Engineer: The surface this nanobody covers is a helical patch on a HEPN domain-containing protein from Bacteroidales.

The target sequence is: MANKRELKRSINYICSDLFAETVAASLYDKKASKENLEALLASILIIHDDFIRRVSYPEPGLAPKAYYKAIIEDFNKQVSEIIDHIQNL

The starting binder is: EVQLLESGGGEVQPGGSLRLSCAASGFFVGLFKMHWYRQAPGKQREWVSTIKMDGITEYAESVKGRFTISRDNAKNTLYLQMSSLRAEDTAVYYCARSRLVKRDIGVWGQGTLVTVKP

This is the structural model for those sequences.
């Protein structure tokens, strides 16, 4: 049985950590564009809100196990892309 | 609040098998890169195995073919199936979670002792 509470807690933690790491990169990296940093921060906030909503309000018509499996896979892909962007600032 | 608790250690004869468990609380294991490490007496802690968020697994050369890392997202638990155990596998085994960006270990378990008796 999927643990919704721990899933949401982890999403909150991960998005907060990515946000904090992006802010830290802006303080220590002279080469980072202000526009690129702001776009990345905005993307993190949008992704955070979207995935919390998806976990909280399951879409009708999908089997619950398949629904949460897709959320986990999609979120992991988005996080991997964000980490790559942070590291390439 | 974030915790990792290992269990399943014990004494086993050479050639034997054990399954270690790592119960996670405060976070969901399926969203993190998770690891097993071990520390033999008098030695440095060494990496054993990793399972990535996408399910891809990696192993130290010394354990390839004998150990299998896995996870059960429904139980929020990481496993290490150990077989063909040898005396050099005697160690305290630790479950661990990487940090996301900096990739070093951010959370350690308390460890569980595995002893392979001669």
């Amino acid at each position: 049985m999927a643990n919704k509470r721990e899933l949401k807690r982890s999403i909150n933690y991960i998005c907060s950590d990515l946000f904090a790491e992006t802010v830290a990169a802006s303080l220590y990296d002279k080469k980072a564009s202000k526009e690129n940093l702001e776009a990345l921060l905005a993307s993190i906030l949008i992704i955070h809100d979207d995935f919390i909503r998806r976990v909280s309000y399951p879409e009708p018509g999908l089997a619950p196990k398949a629904y949460y499996k897709a959320i986990i896979e999609d979120f992991n892909k988005q996080v991997s892309e964000i980490i790559d962007h942070i590291q390439n600032l | 609040e974030v915790q990792l608790l290992e269990s399943g250690g014990g004494e086993v004869q050479p050639g034997g098998s054990l399954r270690l468990s790592c119960a996670a609380s405060g976070f969901f294991v399926g969203l993190f890169k998770m690891h097993w490490y071990r520390q033999a007496p008098g030695k440095q802690r060494e990496w054993v195995s990793t399972i990535k968020m996408d399910g891809i697994t990696e192993y130290a050369e010394s354990v390839k073919g004998r150990f299998t890392i896995s996870r059960d997202n429904a139980k929020n638990t990481l496993y290490l199936q150990m077989s063909s155990l040898r005396a050099e596998d005697t160690a305290v085994y630790y479950c661990a979670r990487s940090r996301l960006v900096k990739r070093d270990i951010g959370v350690w378990g308390q460890g569980t002792l595995v002893t392979v008796k001669p």

What does that surface offer?

Analyst: Hydrophobic target residues such as L7, I14, I72 and F75 lie among polar ones, including E6, S10, D17, E21 and N76. The binder covers them mainly with its CDR1 and CDR3 loops. Numbering is sequential along each chain, with no antibody scheme. All structures and outcomes here are computational predictions, presumably reasonable guesses but not measured results.

Engineer: What does F27Y+M53T do to the binder?

Analyst: F27 in CDR1 only grazes target E6 and S10, while M53 in CDR2 rests against target N76. The mutant scores about level with the start, which stays the running best. The pose shifts: Y27 meets target E6, L7, S10 and I72, but T53 has no lasting contact and binder G30 loses its hydrogen bond to target N76. Gains and losses may cancel.

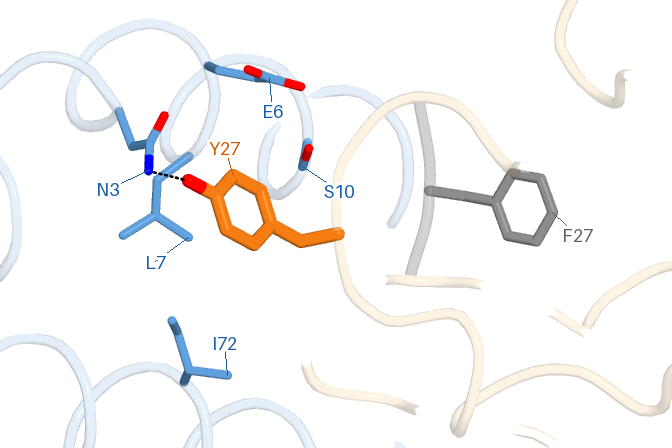
F27Y near target E6, L7, S10 and I72, with the old binder overlaid on the new pose, the old side chain gray, the new orange and target residues blue. Each close-up shows one of several predicted models, with close polar atoms joined by dashes; the description keeps to bonds found in a majority of the models.

Engineer: And F32H+M53T?

Analyst: F32 in CDR1 lies against target S10, Y13 and I14, and M53 against target N76. Predicted affinity increases greatly, making this the running best. H32 keeps those neighbors and adds a hydrogen bond to target S10, while T53 adds a backbone hydrogen bond to target N76. Histidine plausibly suits this partly polar spot by combining a flat ring with hydrogen bonding, though neither mutation is seen alone.

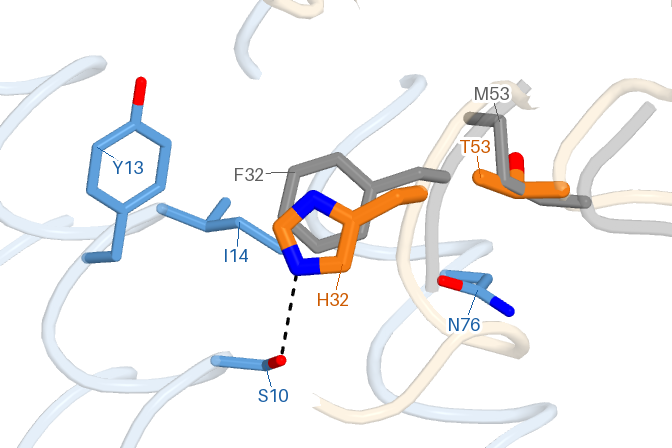
F32H+M53T with target S10, Y13, I14 and N76.

Engineer: From there, how does F28Y+E58D fare?

Analyst: F28 in CDR1 nestles against target A2, L7 and I72, with a backbone hydrogen bond to S10. E58 in CDR2 has no stable partner on the target. The mutant ranks far worse, and its placement is unreliable. An added hydroxyl may fit poorly among hydrophobic neighbors, but E58D could contribute.

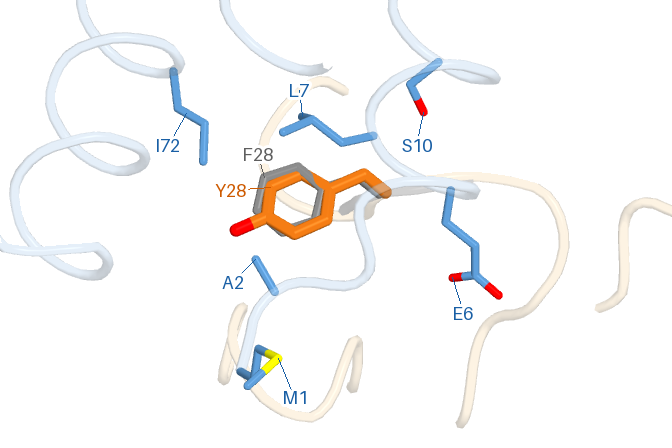
F28Y with target A2, L7, S10 and I72.

Engineer: What about G26A+F28V?

Analyst: G26 in CDR1 makes a backbone hydrogen bond to target E6, and F28 covers target A2, L7 and I72. The pair is strongly disfavored by the calculation, with no trustworthy pose. Valine may be too short, or alanine may restrict the loop.

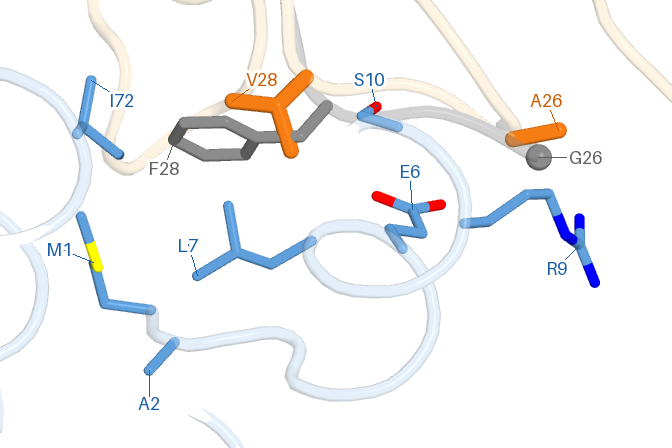
G26A+F28V with target E6, L7, S10 and I72.

Engineer: And T53S+L100Y?

Analyst: T53 touches and hydrogen-bonds to target N76, and L100 in CDR3 sits on target I14 and I83. This scores far below the running best. Y100 also reaches target D17 and V79, but S53 only brushes target N76, and binder G30 loses its bond there. The extra contacts apparently cannot offset that loosening, or tyrosine itself fits poorly.

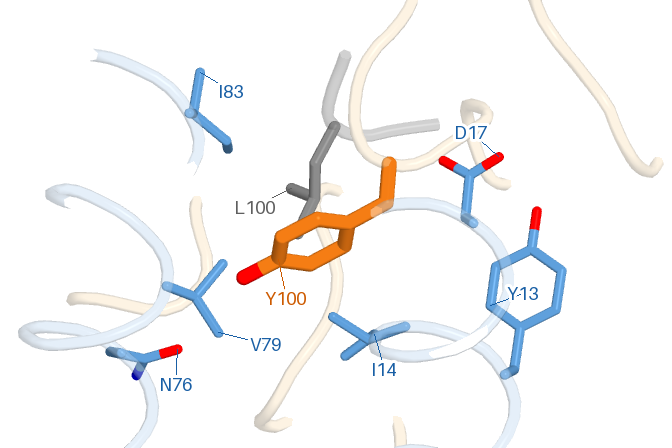
L100Y with target I14, D17, V79 and I83.

Engineer: What happens with K102R?

Analyst: K102 in CDR3 leans on target E21. Predicted affinity decreases. R102 forms a salt bridge with that glutamate, while target E6 trades a hydrogen bond with the binder's framework N76 for a backbone one with binder F27. These contacts don't clearly explain the decline.

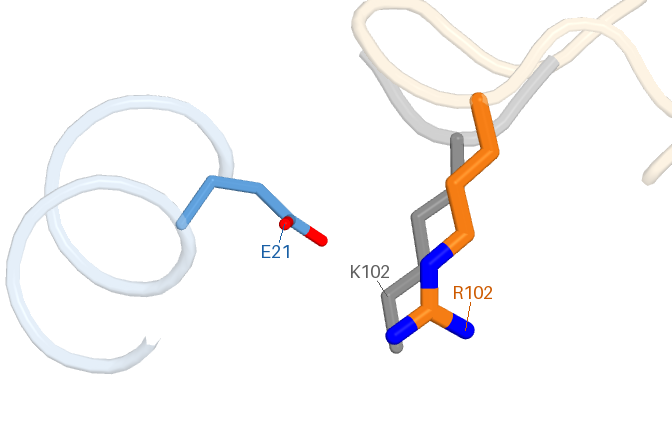
K102R with target E21.

Engineer: And K102G+R103K?

Analyst: K102 has that contact with target E21, while its CDR3 neighbor R103 has no regular partner. The mutant ranks better and becomes the running best. Neither new residue holds the target, but binder V101 gains contact with target I83. Glycine may let the loop settle more comfortably, although the two mutations aren't separated.

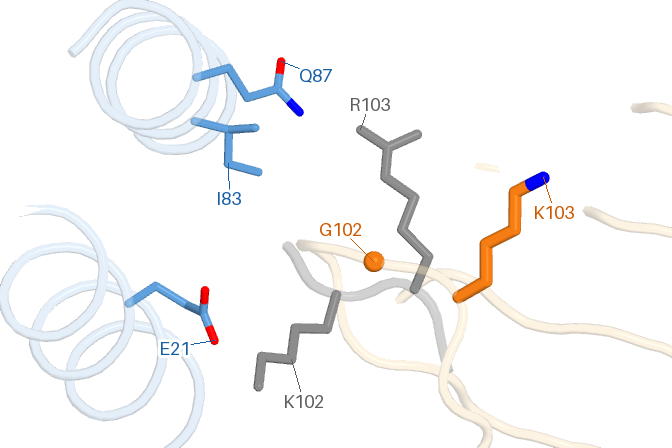
K102G+R103K with target E21, I83 and Q87.

Engineer: How does F28T do?

Analyst: Here F28 contacts target E6, L7 and I72 and retains its backbone bond to S10. The mutation is predicted to be very damaging, and no dependable pose emerges. Small, polar threonine probably cannot cover the hydrophobic surface under the ring.

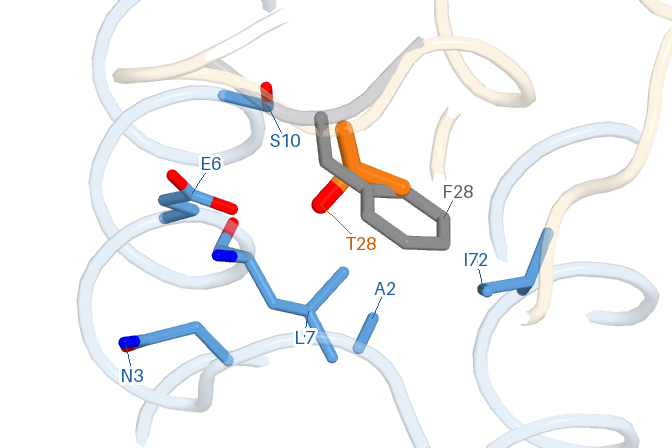
F28T with target E6, L7, S10 and I72.

Engineer: And L31N?

Analyst: L31 in CDR1 fits against target L7, S10, I72 and F75. The mutant scores below the running best. The binder adopts another pose, with N31 on target I83, which suggests that a polar amide cannot hold leucine's hydrophobic site.

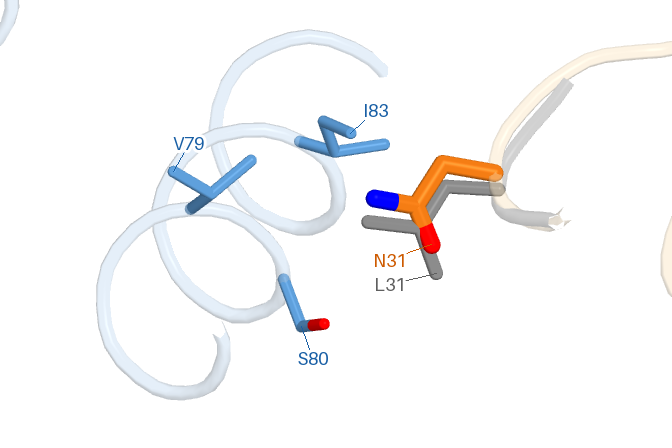
L31N near target V79, S80 and I83, with the old binder overlaid on the new pose.

Engineer: What does F28M+G30Y give?

Analyst: F28 lies on target E6, L7 and I72, and G30 in CDR1 has a backbone hydrogen bond to target N76. Predicted affinity decreases sharply, and the pose is uncertain. Flexible methionine may be a poor substitute for a rigid ring, and tyrosine may crowd the glycine's place.

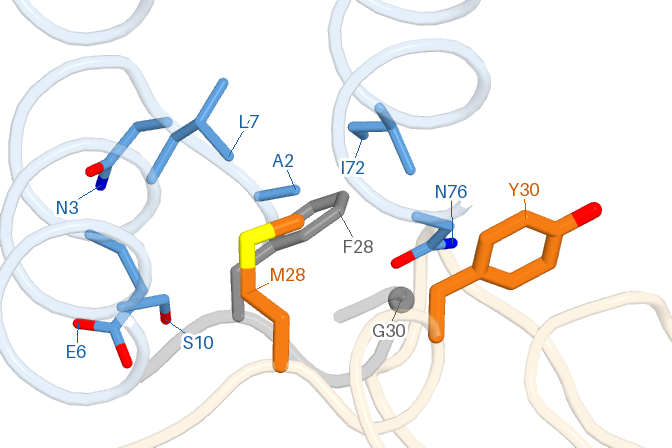
F28M+G30Y with target L7, S10, I72 and N76.

Engineer: And G106E?

Analyst: G106 in CDR3 makes no consistent contact with the target. The mutation is predicted to be advantageous and joins the running best. E106 lies against target Y13 and hydrogen-bonds to it, while binder H32 loses contact with that tyrosine. Glutamate probably helps by reaching a polar partner that glycine cannot.

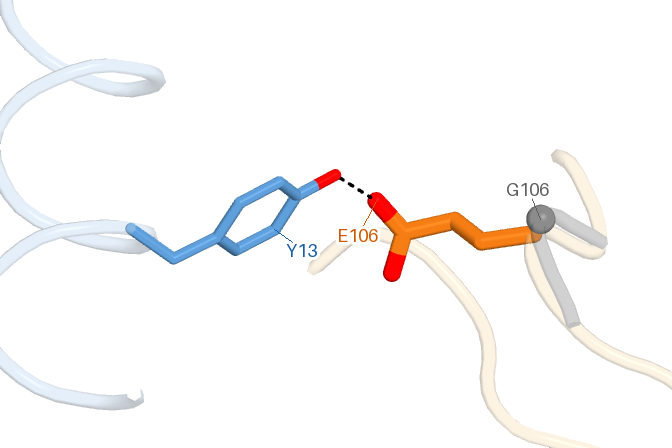
G106E with target Y13.

Engineer: What about F28L?

Analyst: F28 now rests on target L7 and I72, still with the backbone bond to S10. This mutant ranks far worse. Leucine keeps the same partners, so the contacts alone don't explain it. The area and flat shape of the ring may matter beyond simple hydrophobicity.

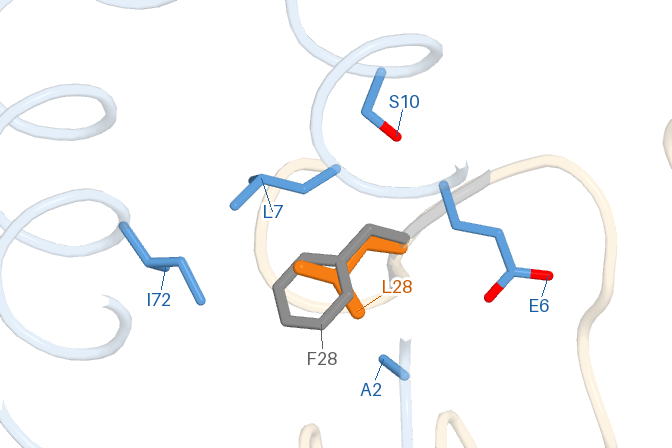
F28L with target L7, S10 and I72.

Engineer: And F28Y+R99D?

Analyst: F28 holds that same site, and R99 in CDR3 forms salt bridges with target D17 and E21. The calculation heavily disfavors the pair and cannot place the binder with confidence. Aspartate would likely repel those acidic residues, though F28Y may share the blame.

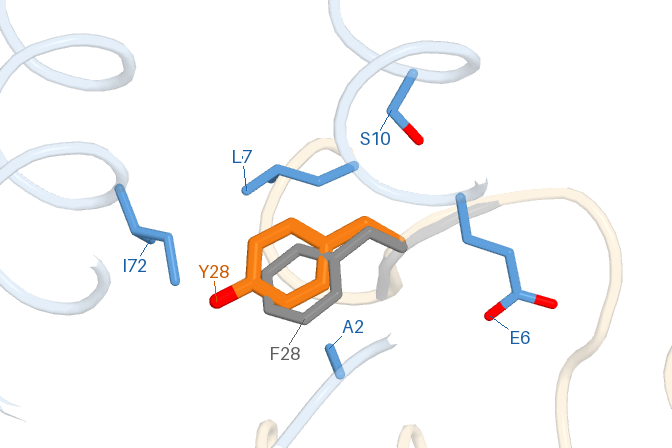
F28Y near target L7, S10 and I72, with the mutant overlaid on the earlier design's pose.

Engineer: How about G26M+L31Y?

Analyst: G26 has its backbone bond to target E6, and L31 touches target L7, S10, I72 and F75. The pair scores far below the running best. In a different pose, M26 meets target Y13, while Y31 lies on target I14, V79 and I83 and hydrogen-bonds to target N76. Either larger side chain may be too bulky for the original arrangement.

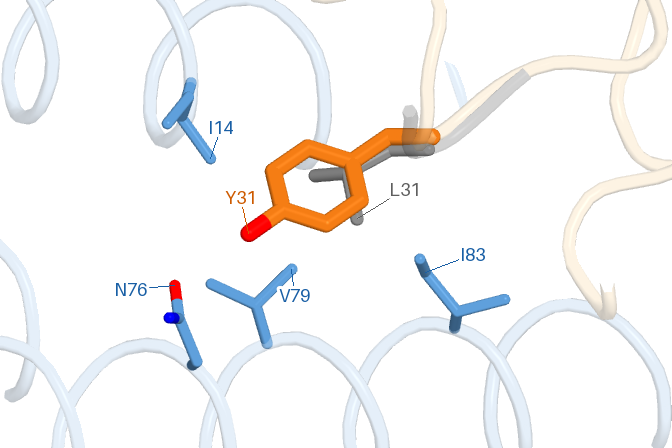
L31Y near target I14, N76, V79 and I83, with the old binder overlaid on the new pose.

Engineer: And F27Y+V101M?

Analyst: F27 skims target E6 and S10, and V101 in CDR3 contacts target E21 and I83. The pair is predicted to be tolerated, ranking about the same, and isn't carried forward. Y27 hydrogen-bonds to target R9 and lies along R9, S10 and Y13, while M101 additionally reaches target L18 and I86. Both positions seem to have room, but more contact brings no computed gain.

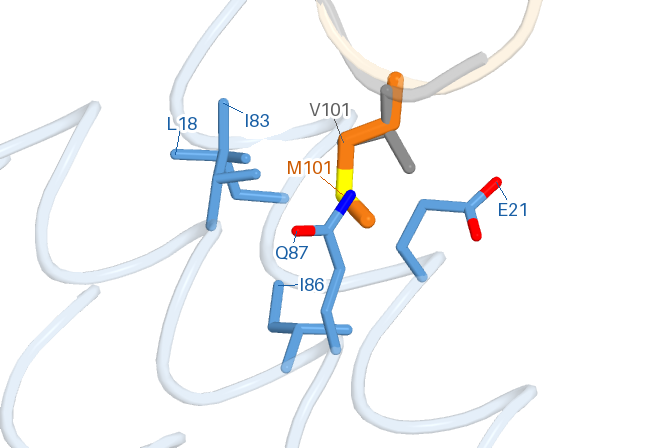
V101M with target L18, E21, I83 and I86.

Engineer: What does R97Y+E106V do?

Analyst: R97 in CDR3 has only a glancing contact with target Y13, which binder E106 touches and hydrogen-bonds to. Predicted affinity decreases steeply, leaving no reliable pose. Valine's side chain cannot make that bond, which may contribute, as may a bulky ring at 97.

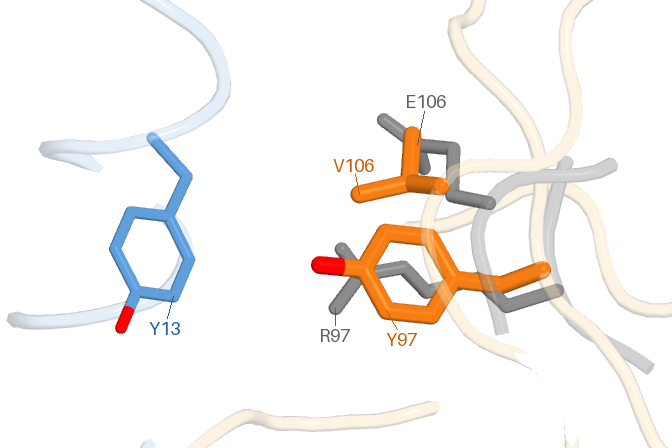
R97Y+E106V with target Y13.

Engineer: And G26Y?

Analyst: G26 supplies the backbone hydrogen bond to target E6. The mutant ranks much worse. The binder sits differently, with Y26 just brushing target Y13. The loop probably needs glycine's small size or backbone freedom here.

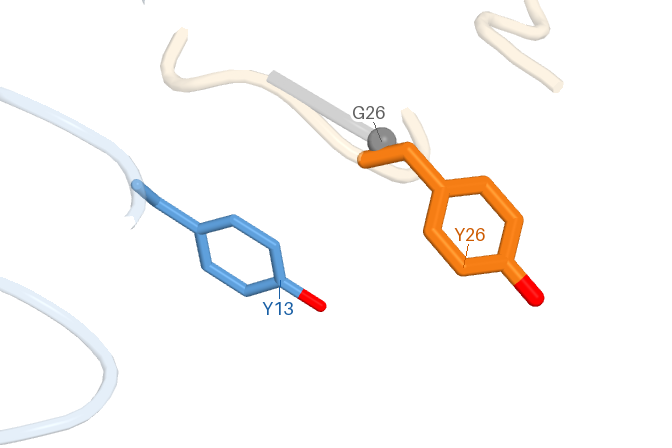
G26Y near target Y13, with the old binder overlaid on the new pose.

Engineer: Which design ranks best overall?

Analyst: The one carrying F32H+M53T+K102G+R103K+G106E. It scores far above the start, and its interface is predicted with confidence.

Its sequence is: EVQLLESGGGEVQPGGSLRLSCAASGFFVGLHKMHWYRQAPGKQREWVSTIKTDGITEYAESVKGRFTISRDNAKNTLYLQMSSLRAEDTAVYYCARSRLVGKDIEVWGQGTLVTVKP

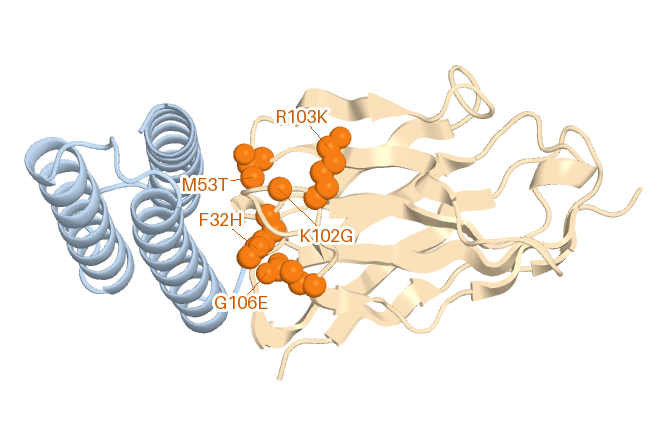
The whole final complex, with the target pale blue, the binder pale orange and side chains that differ from the start as orange spheres.

Engineer: So what does this target want from a binder?

Analyst: The predictions favor a hydrophobic CDR1 anchor: phenylalanine at binder position 28 on target L7 and I72, and leucine at 31 reaching target F75 as well. Glycines at binder 26 and 30 flank the phenylalanine, making backbone bonds to target E6 and N76.

Around that anchor, they favor matched polar groups: binder H32 with target S10, binder T53 with target N76, binder E106 with target Y13, and a positive binder R99 facing target D17 and E21. In CDR3, aliphatic L100 and V101 cover target I14 and I83, with glycine favored at 102 alongside lysine at 103.

The main thing to avoid is replacing binder F28, since every mutant that does so ranks far worse, even with leucine. Bulk at binder 26, asparagine at 31 and arginine at 102 are also disfavored, as, probably, is an acid at 99. Binder positions 27 and 101 seem more permissive, but extra contacts alone don't ensure higher predicted affinity.